A methionine sits amid the polar side chains of a helix in peptidoglycan-associated lipoprotein from Alphaproteobacteria, offering a binder a greasy foothold. This protein is the target, and that helix and a neighbouring stretch of loop and strand form most of the site for a 66-residue helical minibinder.

Target sequence: MYIFKTISAFIFSIFFLYSCTQQGAMEDVTTGLYEKGEMSYLDKQMTIPAKVYFDYDQYLITDMAQNTLDMQITWLEANPSKYILIEGHCDERGTREYNLALGERRANAVIEYLSSMGIAEGRLNTVSYGKERPDMEGSYSDAWQKNRRSVTTVDVDR

Starting binder: SEAEKLARILSLNKQIFKLLRASRGDEEIEELLRQLREVDPEQAEYMADIVVVHRAQKAEAEREAQ

In silico complex, binder last:
Amino acid sequence: MYIFKTISAFIFSIFFLYSCTQQGAMEDVTTGLYEKGEMSYLDKQMTIPAKVYFDYDQYLITDMAQNTLDMQITWLEANPSKYILIEGHCDERGTREYNLALGERRANAVIEYLSSMGIAEGRLNTVSYGKERPDMEGSYSDAWQKNRRSVTTVDVDR
Amino acid sequence: SEAEKLARILSLNKQIFKLLRASRGDEEIEELLRQLREVDPEQAEYMADIVVVHRAQKAEAEREAQ
């Protein structure tokens, strides 16, 4: 069951974030920060997890997702000038149009959680990529699980 | 069980976040961190680091608002 694997990722968050950085976040080396668009406490070399995960065909914020989002909320409170883009993503199953809508629902669910906890809506924007930007390629359970996600990124242009 | 361990970690984290965001309960937070350490020492160290940096940045923001 991958829920425990996600909590174990907290234990080795630097390790898992380092592995994810080596696989995907190489794309974010455009700033003087550790990674462009990352939520981090740079003076402590601590990165806050950007991704929350969803069950198949769901946009419900699980207890695991809430735990990750609570870490993001504490960071957003410590960094009140920062603006956030929430990306919604899906696994490959279903039409492009269906998954575009599902990704939008996932990003909106994240925004609703953050704003219900006190983050000003003016700091938050969404985008859906549907199934067009997989984190892991492949037609199997592990890839699909990694792709059913929302990604919180810092909007460095604001 | 693995499920019980996970539920305990999530419950402890939620309590820590609630106190931290309310800027209170330093002794309570330390006790919760001790309990978390008994369940998962590395998760406890990660949460302890969050507590330290959040307090420092919130205190700096309050000084700058004066």

Every structure and every effect on binding described here comes from computation, not from an experiment.

At the start, that methionine, the target's M71, is met by F17 from binder helix 1 and by Y46 and I50 from binder helix 3. Each design makes one or more replacements in the template, meaning the best binder so far.

Does the binder bind the target better with I50L and Q57F?

Prediction: Yes, better. On helix 3, isoleucine 50 rests against the target's M46 and M71, whereas leucine, in a shifted pose, lies against M46 and Y41. Phenylalanine 57 keeps glutamine's contact with target A78, a nonpolar spot that plausibly suits a ring better than an amide. The binder's R21 stops leaning on target I73 and E77. Either replacement could account for the gain, and both enter the template.

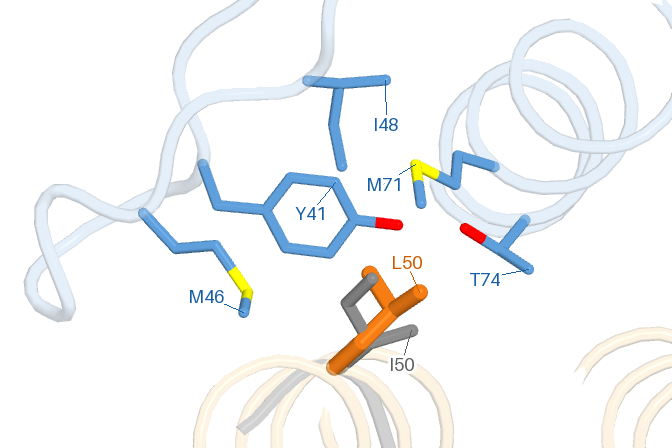
I50L, with the old side chain in gray, the new one in orange, and target Y41, M46, I48, M71 and T74 in blue. These views use one predicted model apiece and draw its polar contacts as dashes; a bond that most other predictions lack is treated as absent in the text.

What is the verdict on A3E with V52P: a help, a hindrance, or neither for binding?

Prediction: A hindrance. Position 3, on helix 1, has no lasting contact with the target before or after. V52 grazes target K44, a touch that proline loses as the pose shifts. Proline lacks the backbone hydrogen a helix needs, so distortion of helix 3 is a likely cause, though A3E may contribute. Neither is kept.

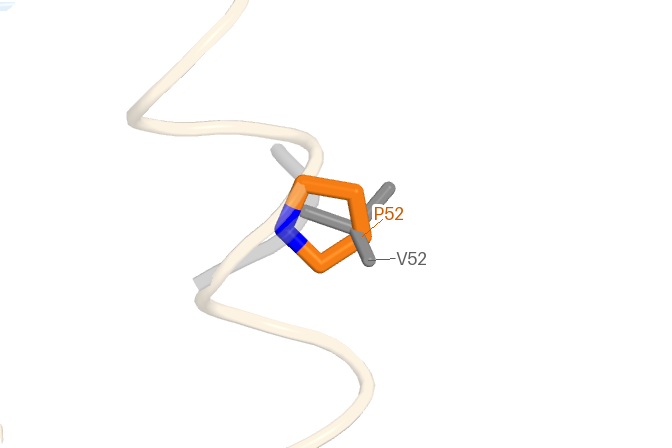
V52P, with no target residue near enough to be drawn.

Could K58R weaken the interaction with the target?

Prediction: Unlikely; it should stay similar. The lysine on helix 3 only brushes target E77, and arginine finds no regular partner in a shifted pose. Exchanging positive side chains at the rim seems to matter little, and the template keeps lysine.

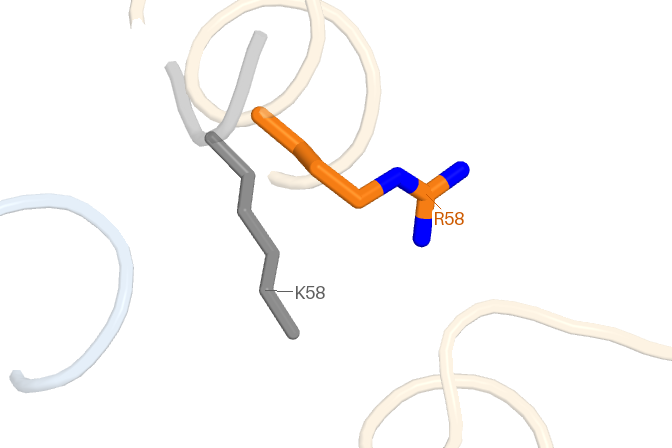
K58R, with no target residue near enough to be drawn.

Is L6E with A61E a neutral change as far as binding goes?

Prediction: No, it is strongly detrimental. L6 on helix 1 lies against target M64, but glutamate instead hydrogen-bonds to target Y41, with the binder in a different pose. Position 61 loses a faint touch on target P80. Putting a charge in place of a nonpolar contact is the likelier problem, although the pair leaves that unproven. The template stands.

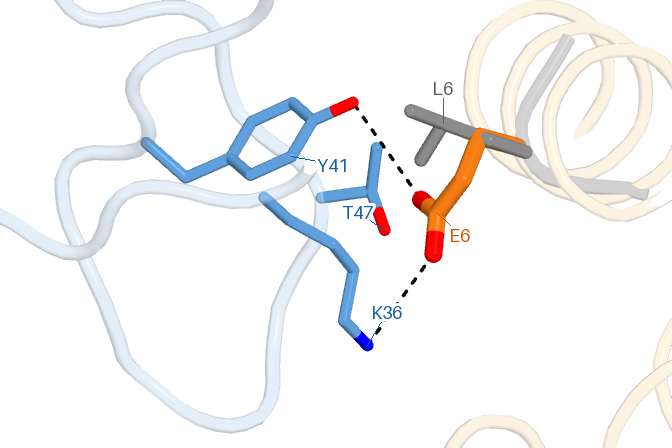
L6E, with target K36, Y41 and T47.

Do L50V and F57Q make the binder hold the target better?

Prediction: No, far worse. The shorter valine touches target M71 in place of Y41 and M46, and glutamine only skims target A78 and N79. As the pose shifts, the binder's Y46 and D49 leave target M46, and its H54 loses a hydrogen bond to target E77. Helix 1 gains a salt bridge from K14 to target D70 and contacts from R21 to target I73 and E77, but these apparently cannot make up for the losses along helix 3. L50 and F57 stay.

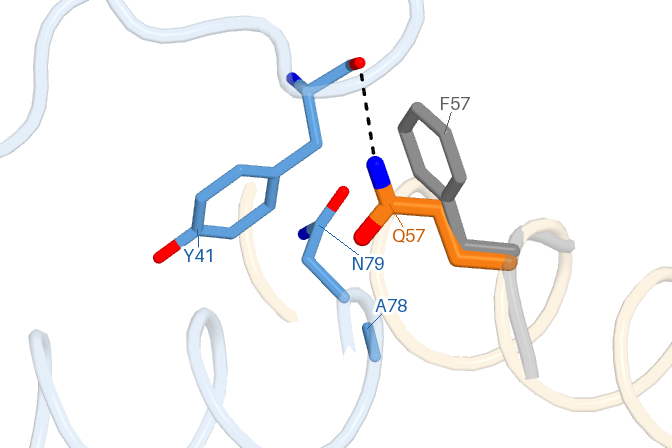
F57Q, with target Y41, A78 and N79.

Are K14L and F57W together a help, a hindrance, or neither?

Prediction: A major hindrance. K14 on helix 1 has only a glancing contact with target Q66, while leucine settles on target M26, N67 and M71 in a different pose. Tryptophan 57 meets target E77, where phenylalanine meets A78. The added nonpolar surface may favor a poorer arrangement, but the blame cannot be divided. Both are dropped.

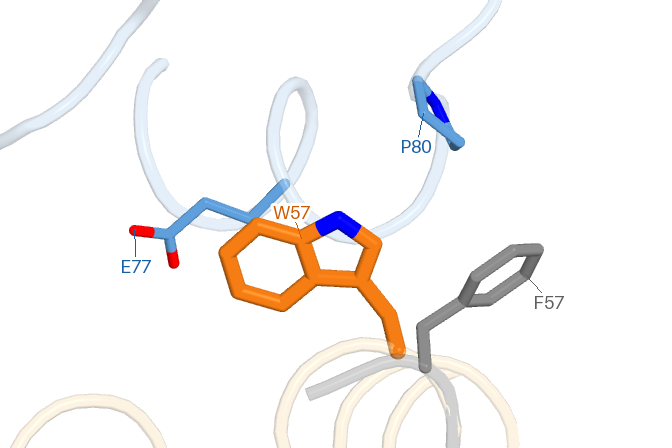
F57W, with target E77 and P80.

Could F17N loosen the binder's hold on the target?

Prediction: Yes, it likely weakens it greatly. The phenylalanine on helix 1 spreads over target D70, M71 and T74, while asparagine reaches only D70 and the pose shifts. A small polar amide is probably a poor cover for the methionine and the threonine's methyl group. F17 remains.

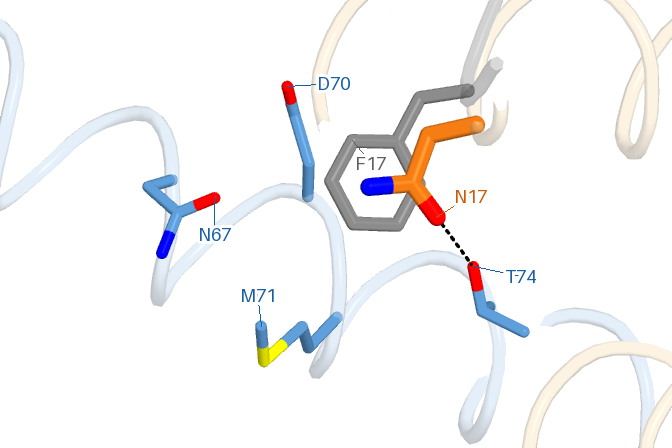
F17N, with target N67, D70, M71 and T74.

Is L10H neutral for binding?

Prediction: No, it is very detrimental. Leucine on helix 1 fits against target D63, M64 and N67. Histidine keeps M64 and N67 but loses D63, and the binder's L6, a turn away, comes off M64. The flat, more polar ring seems to disrupt a patch that the leucines form together, and it is not adopted.

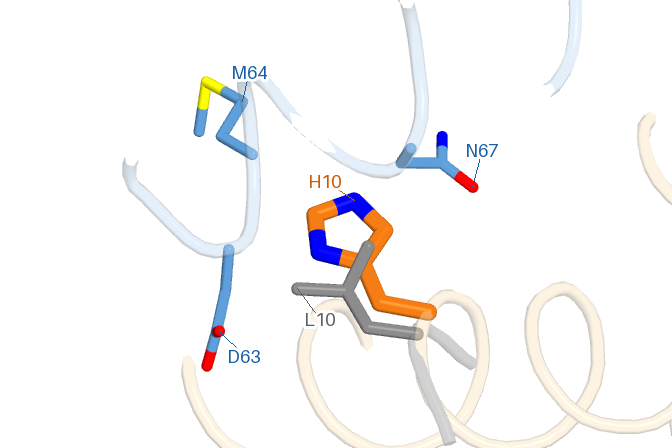
L10H, with target D63, M64 and N67.

Does the binder bind better with K14Y?

Prediction: No, much worse. Where lysine just reaches target Q66, tyrosine hydrogen-bonds to target N67 and presses on N67 and M71. These contacts belong to a different pose, so they may come at the expense of the original fit. More contact at one residue need not improve the whole interface, and the template keeps K14.

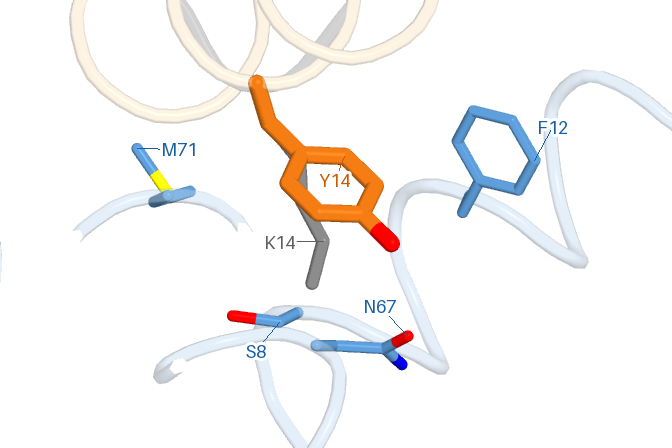
K14Y, with target S8, F12, N67 and M71.

How does N13L rate for binding: a help, a hindrance, or neither?

Prediction: A severe hindrance. N13 on helix 1 hydrogen-bonds to target N67, and with leucine there the binder cannot be placed reliably. Leucine is similar in size, but its side chain cannot form hydrogen bonds, which suggests that the pairing of amides helps to position the helix. N13 stays.

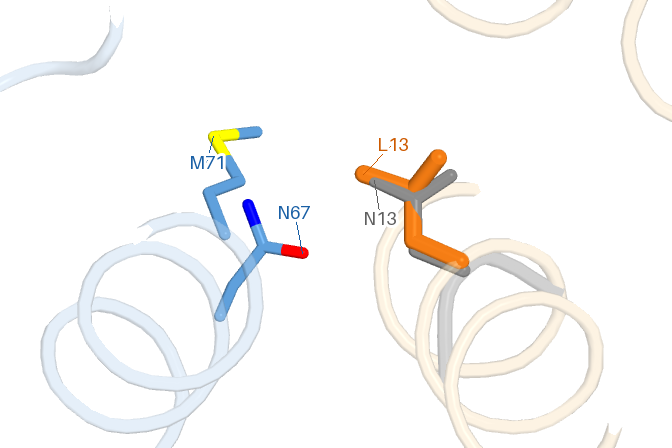
N13L, laid onto the template's pose, with target N67 and M71.

Might K14P weaken the interaction?

Prediction: Yes, it likely does. Proline gives up the light touch on target Q66, while the binder's A56 gains a contact with target Y41. These small changes hardly explain the result. Proline may instead strain helix 1 between N13 and F17, and the design is set aside.

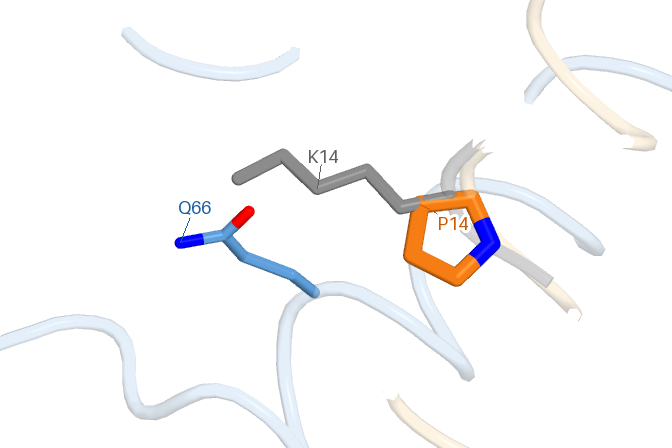
K14P, with target Q66.

Is the pair F17S and L50H a neutral change?

Prediction: No, it is highly detrimental. In the template, F17 covers target D70, M71 and T74, and L50 lies against target Y41 and M46. This design has no dependable pose from which to read new contacts. Making both positions polar presumably strips nonpolar surface from both contacting helices. The template is unchanged.

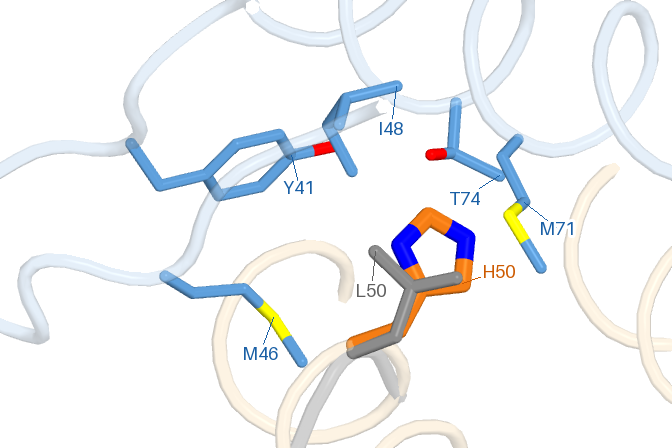
L50H, laid onto the template's pose, with target Y41, M46, I48, M71 and T74.

Does binding improve with K14Q and H54T?

Prediction: No, it becomes far worse. The template's K14 is at the fringe of target Q66, while H54 on helix 3 rests on target T74 and hydrogen-bonds to E77. Threonine may be too short to do the same, but the binder's placement is now uncertain and K14Q could share the blame. Neither goes forward.

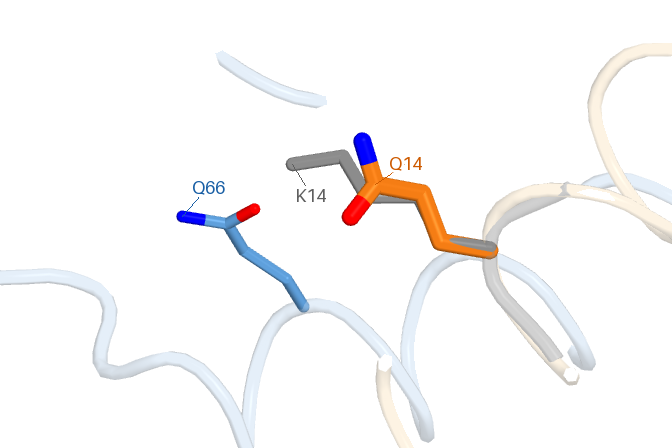
K14Q, laid onto the template's pose, with target Q66.

What is the verdict on Y46L with F57R: help, hindrance, or neither?

Prediction: A hindrance. Y46 on helix 3 lies against target M46 and M71 and hydrogen-bonds to the backbone of target T47. Leucine touches T47 and M71 but loses that bond and M46, while arginine 57 still meets target A78. In the shifted pose, binder R21 gains target I73, but binder D49 and V53 part from target M46 and Y41, respectively. A looser fit on the target's loop may explain the decline, and both replacements are dropped.

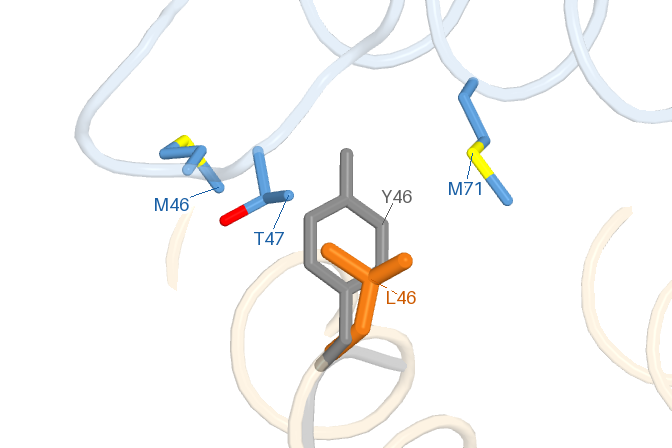
Y46L, with target M46, T47 and M71.

Could N13T and F17L together weaken the interaction?

Prediction: Yes, probably by a wide margin. No trustworthy pose emerges. Threonine may fail to reproduce asparagine's hydrogen bond to target N67, and leucine lacks the broad ring that spans target D70, M71 and T74. Keeping one position polar and the other nonpolar is apparently not enough, and the template stands.

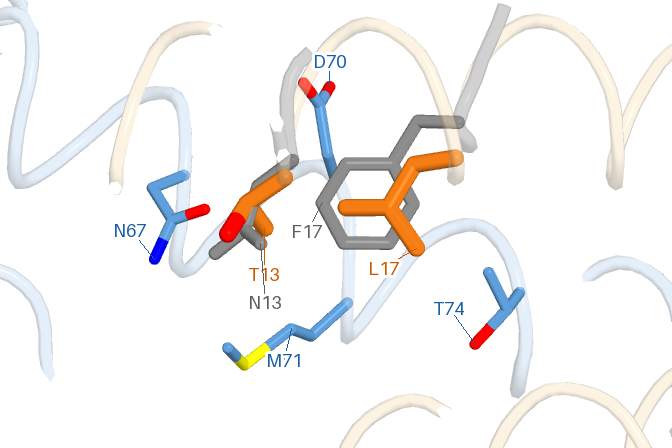
F17L and N13T, laid onto the template's pose, with target N67, D70, M71 and T74.

Is F17W with Y46D neutral as far as binding goes?

Prediction: No, it is severely detrimental. Both original rings touch target M71, and with these replacements the binder finds no convincing position. Tryptophan may be too bulky, and aspartate would bring a charge toward the target's M46 and M71. The effects cannot be separated, and neither replacement is kept.

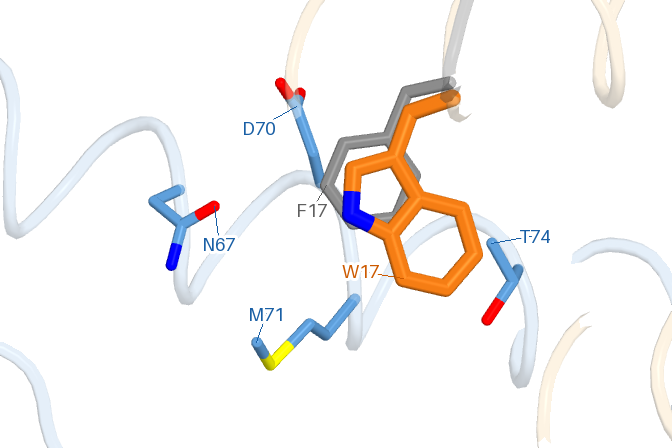
F17W, laid onto the template's pose, with target N67, D70, M71 and T74.

Does the binder bind the target better with Y46S?

Prediction: No, worse. Serine hydrogen-bonds to target Q45 but gives up tyrosine's contacts with target M46, M71 and the T47 backbone. The pose shifts, and binder D49 and V53 again leave target M46 and Y41. A hydroxyl alone seems insufficient without the ring that gives it reach and covers the methionines. Y46 stays.

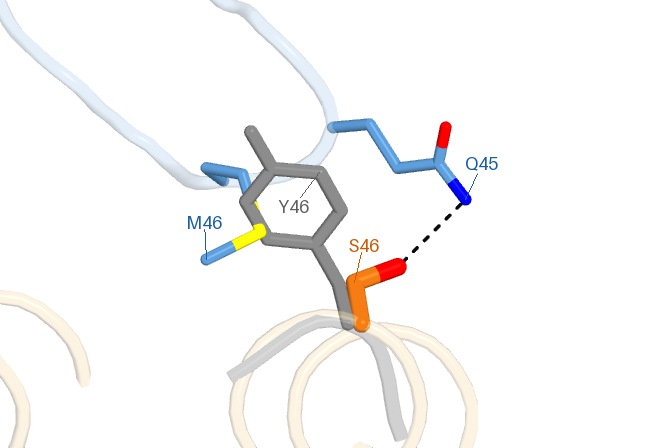
Y46S, with target Q45 and M46.

Is H54Y a help, a hindrance, or neither for binding?

Prediction: A help. Like histidine, tyrosine on helix 3 sits on target T74 and hydrogen-bonds to target E77, and the binder's R21 now regains target I73. Since position 54 keeps the same partners, the gain may come from a larger ring covering the threonine or a hydroxyl better placed for the carboxylate. Y54 joins the template.

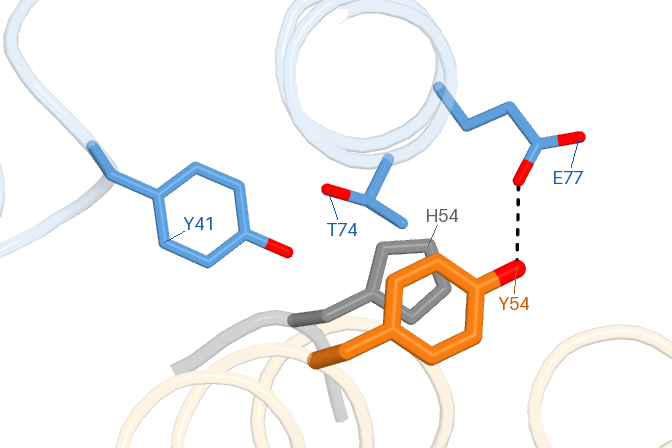
H54Y, with target Y41, T74 and E77.

Could L6M weaken the interaction with the target?

Prediction: Unlikely; it should stay about the same. Methionine lies against target M64 just as leucine does, suggesting that this spot on helix 1 accepts either nonpolar chain. The template keeps leucine.

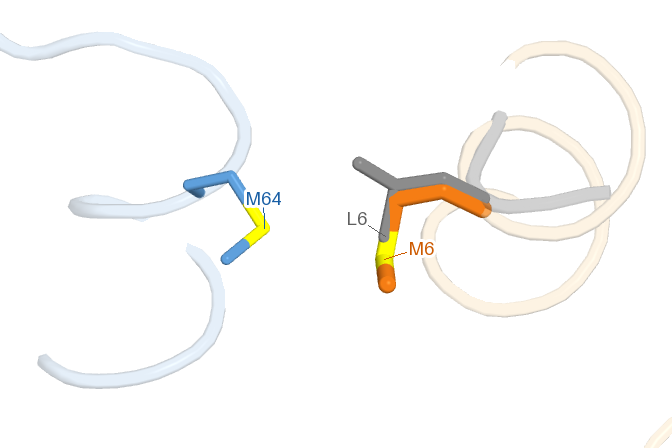
L6M, with target M64.

Which design comes out best overall?

It is the one carrying I50L, H54Y and Q57F, all on helix 3. Its interface is modelled with confidence, and it is predicted to bind far better than the starting binder.

Final binder: SEAEKLARILSLNKQIFKLLRASRGDEEIEELLRQLREVDPEQAEYMADLVVVYRAFKAEAEREAQ

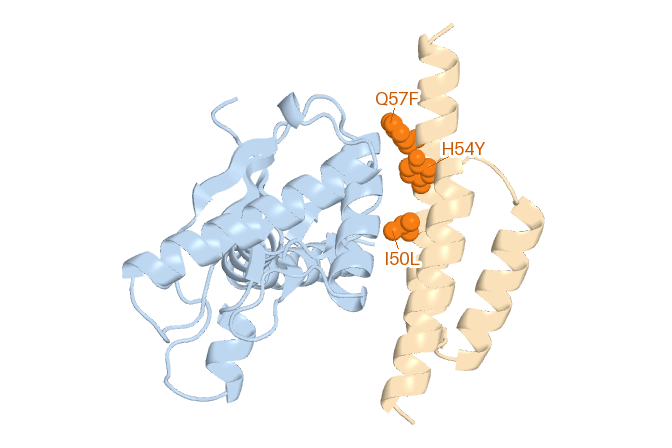
The whole final complex, with the target in pale blue, the binder in pale orange and the side chains that differ from the start as orange spheres.

What does this target want from a binder?

On helix 1, the predictions favor leucine or methionine at 6 and leucine at 10 against target M64, asparagine at 13 to hydrogen-bond with target N67, and phenylalanine at 17 over target D70 and T74. Lysine at 14, which hydrogen-bonds to target Q66 in the final model, is preferred to every alternative tried. The binder's R21 forms a salt bridge with target E77 and bonds to the backbone of target M117, though no replacement tests it.

On helix 3, they favor tyrosine at 46 for the target's M46, M71 and T47 backbone, and tyrosine at 54 for its T74 and E77. Leucine at 50 and phenylalanine at 57 are supported as a pair, the first against target M46 and the second against target L42, E77 and A78.

The predictions argue against proline within these helices, small or polar substitutes at the nonpolar contacts, and greasy substitutes at 13 or 14, even where the new side chain makes contacts of its own.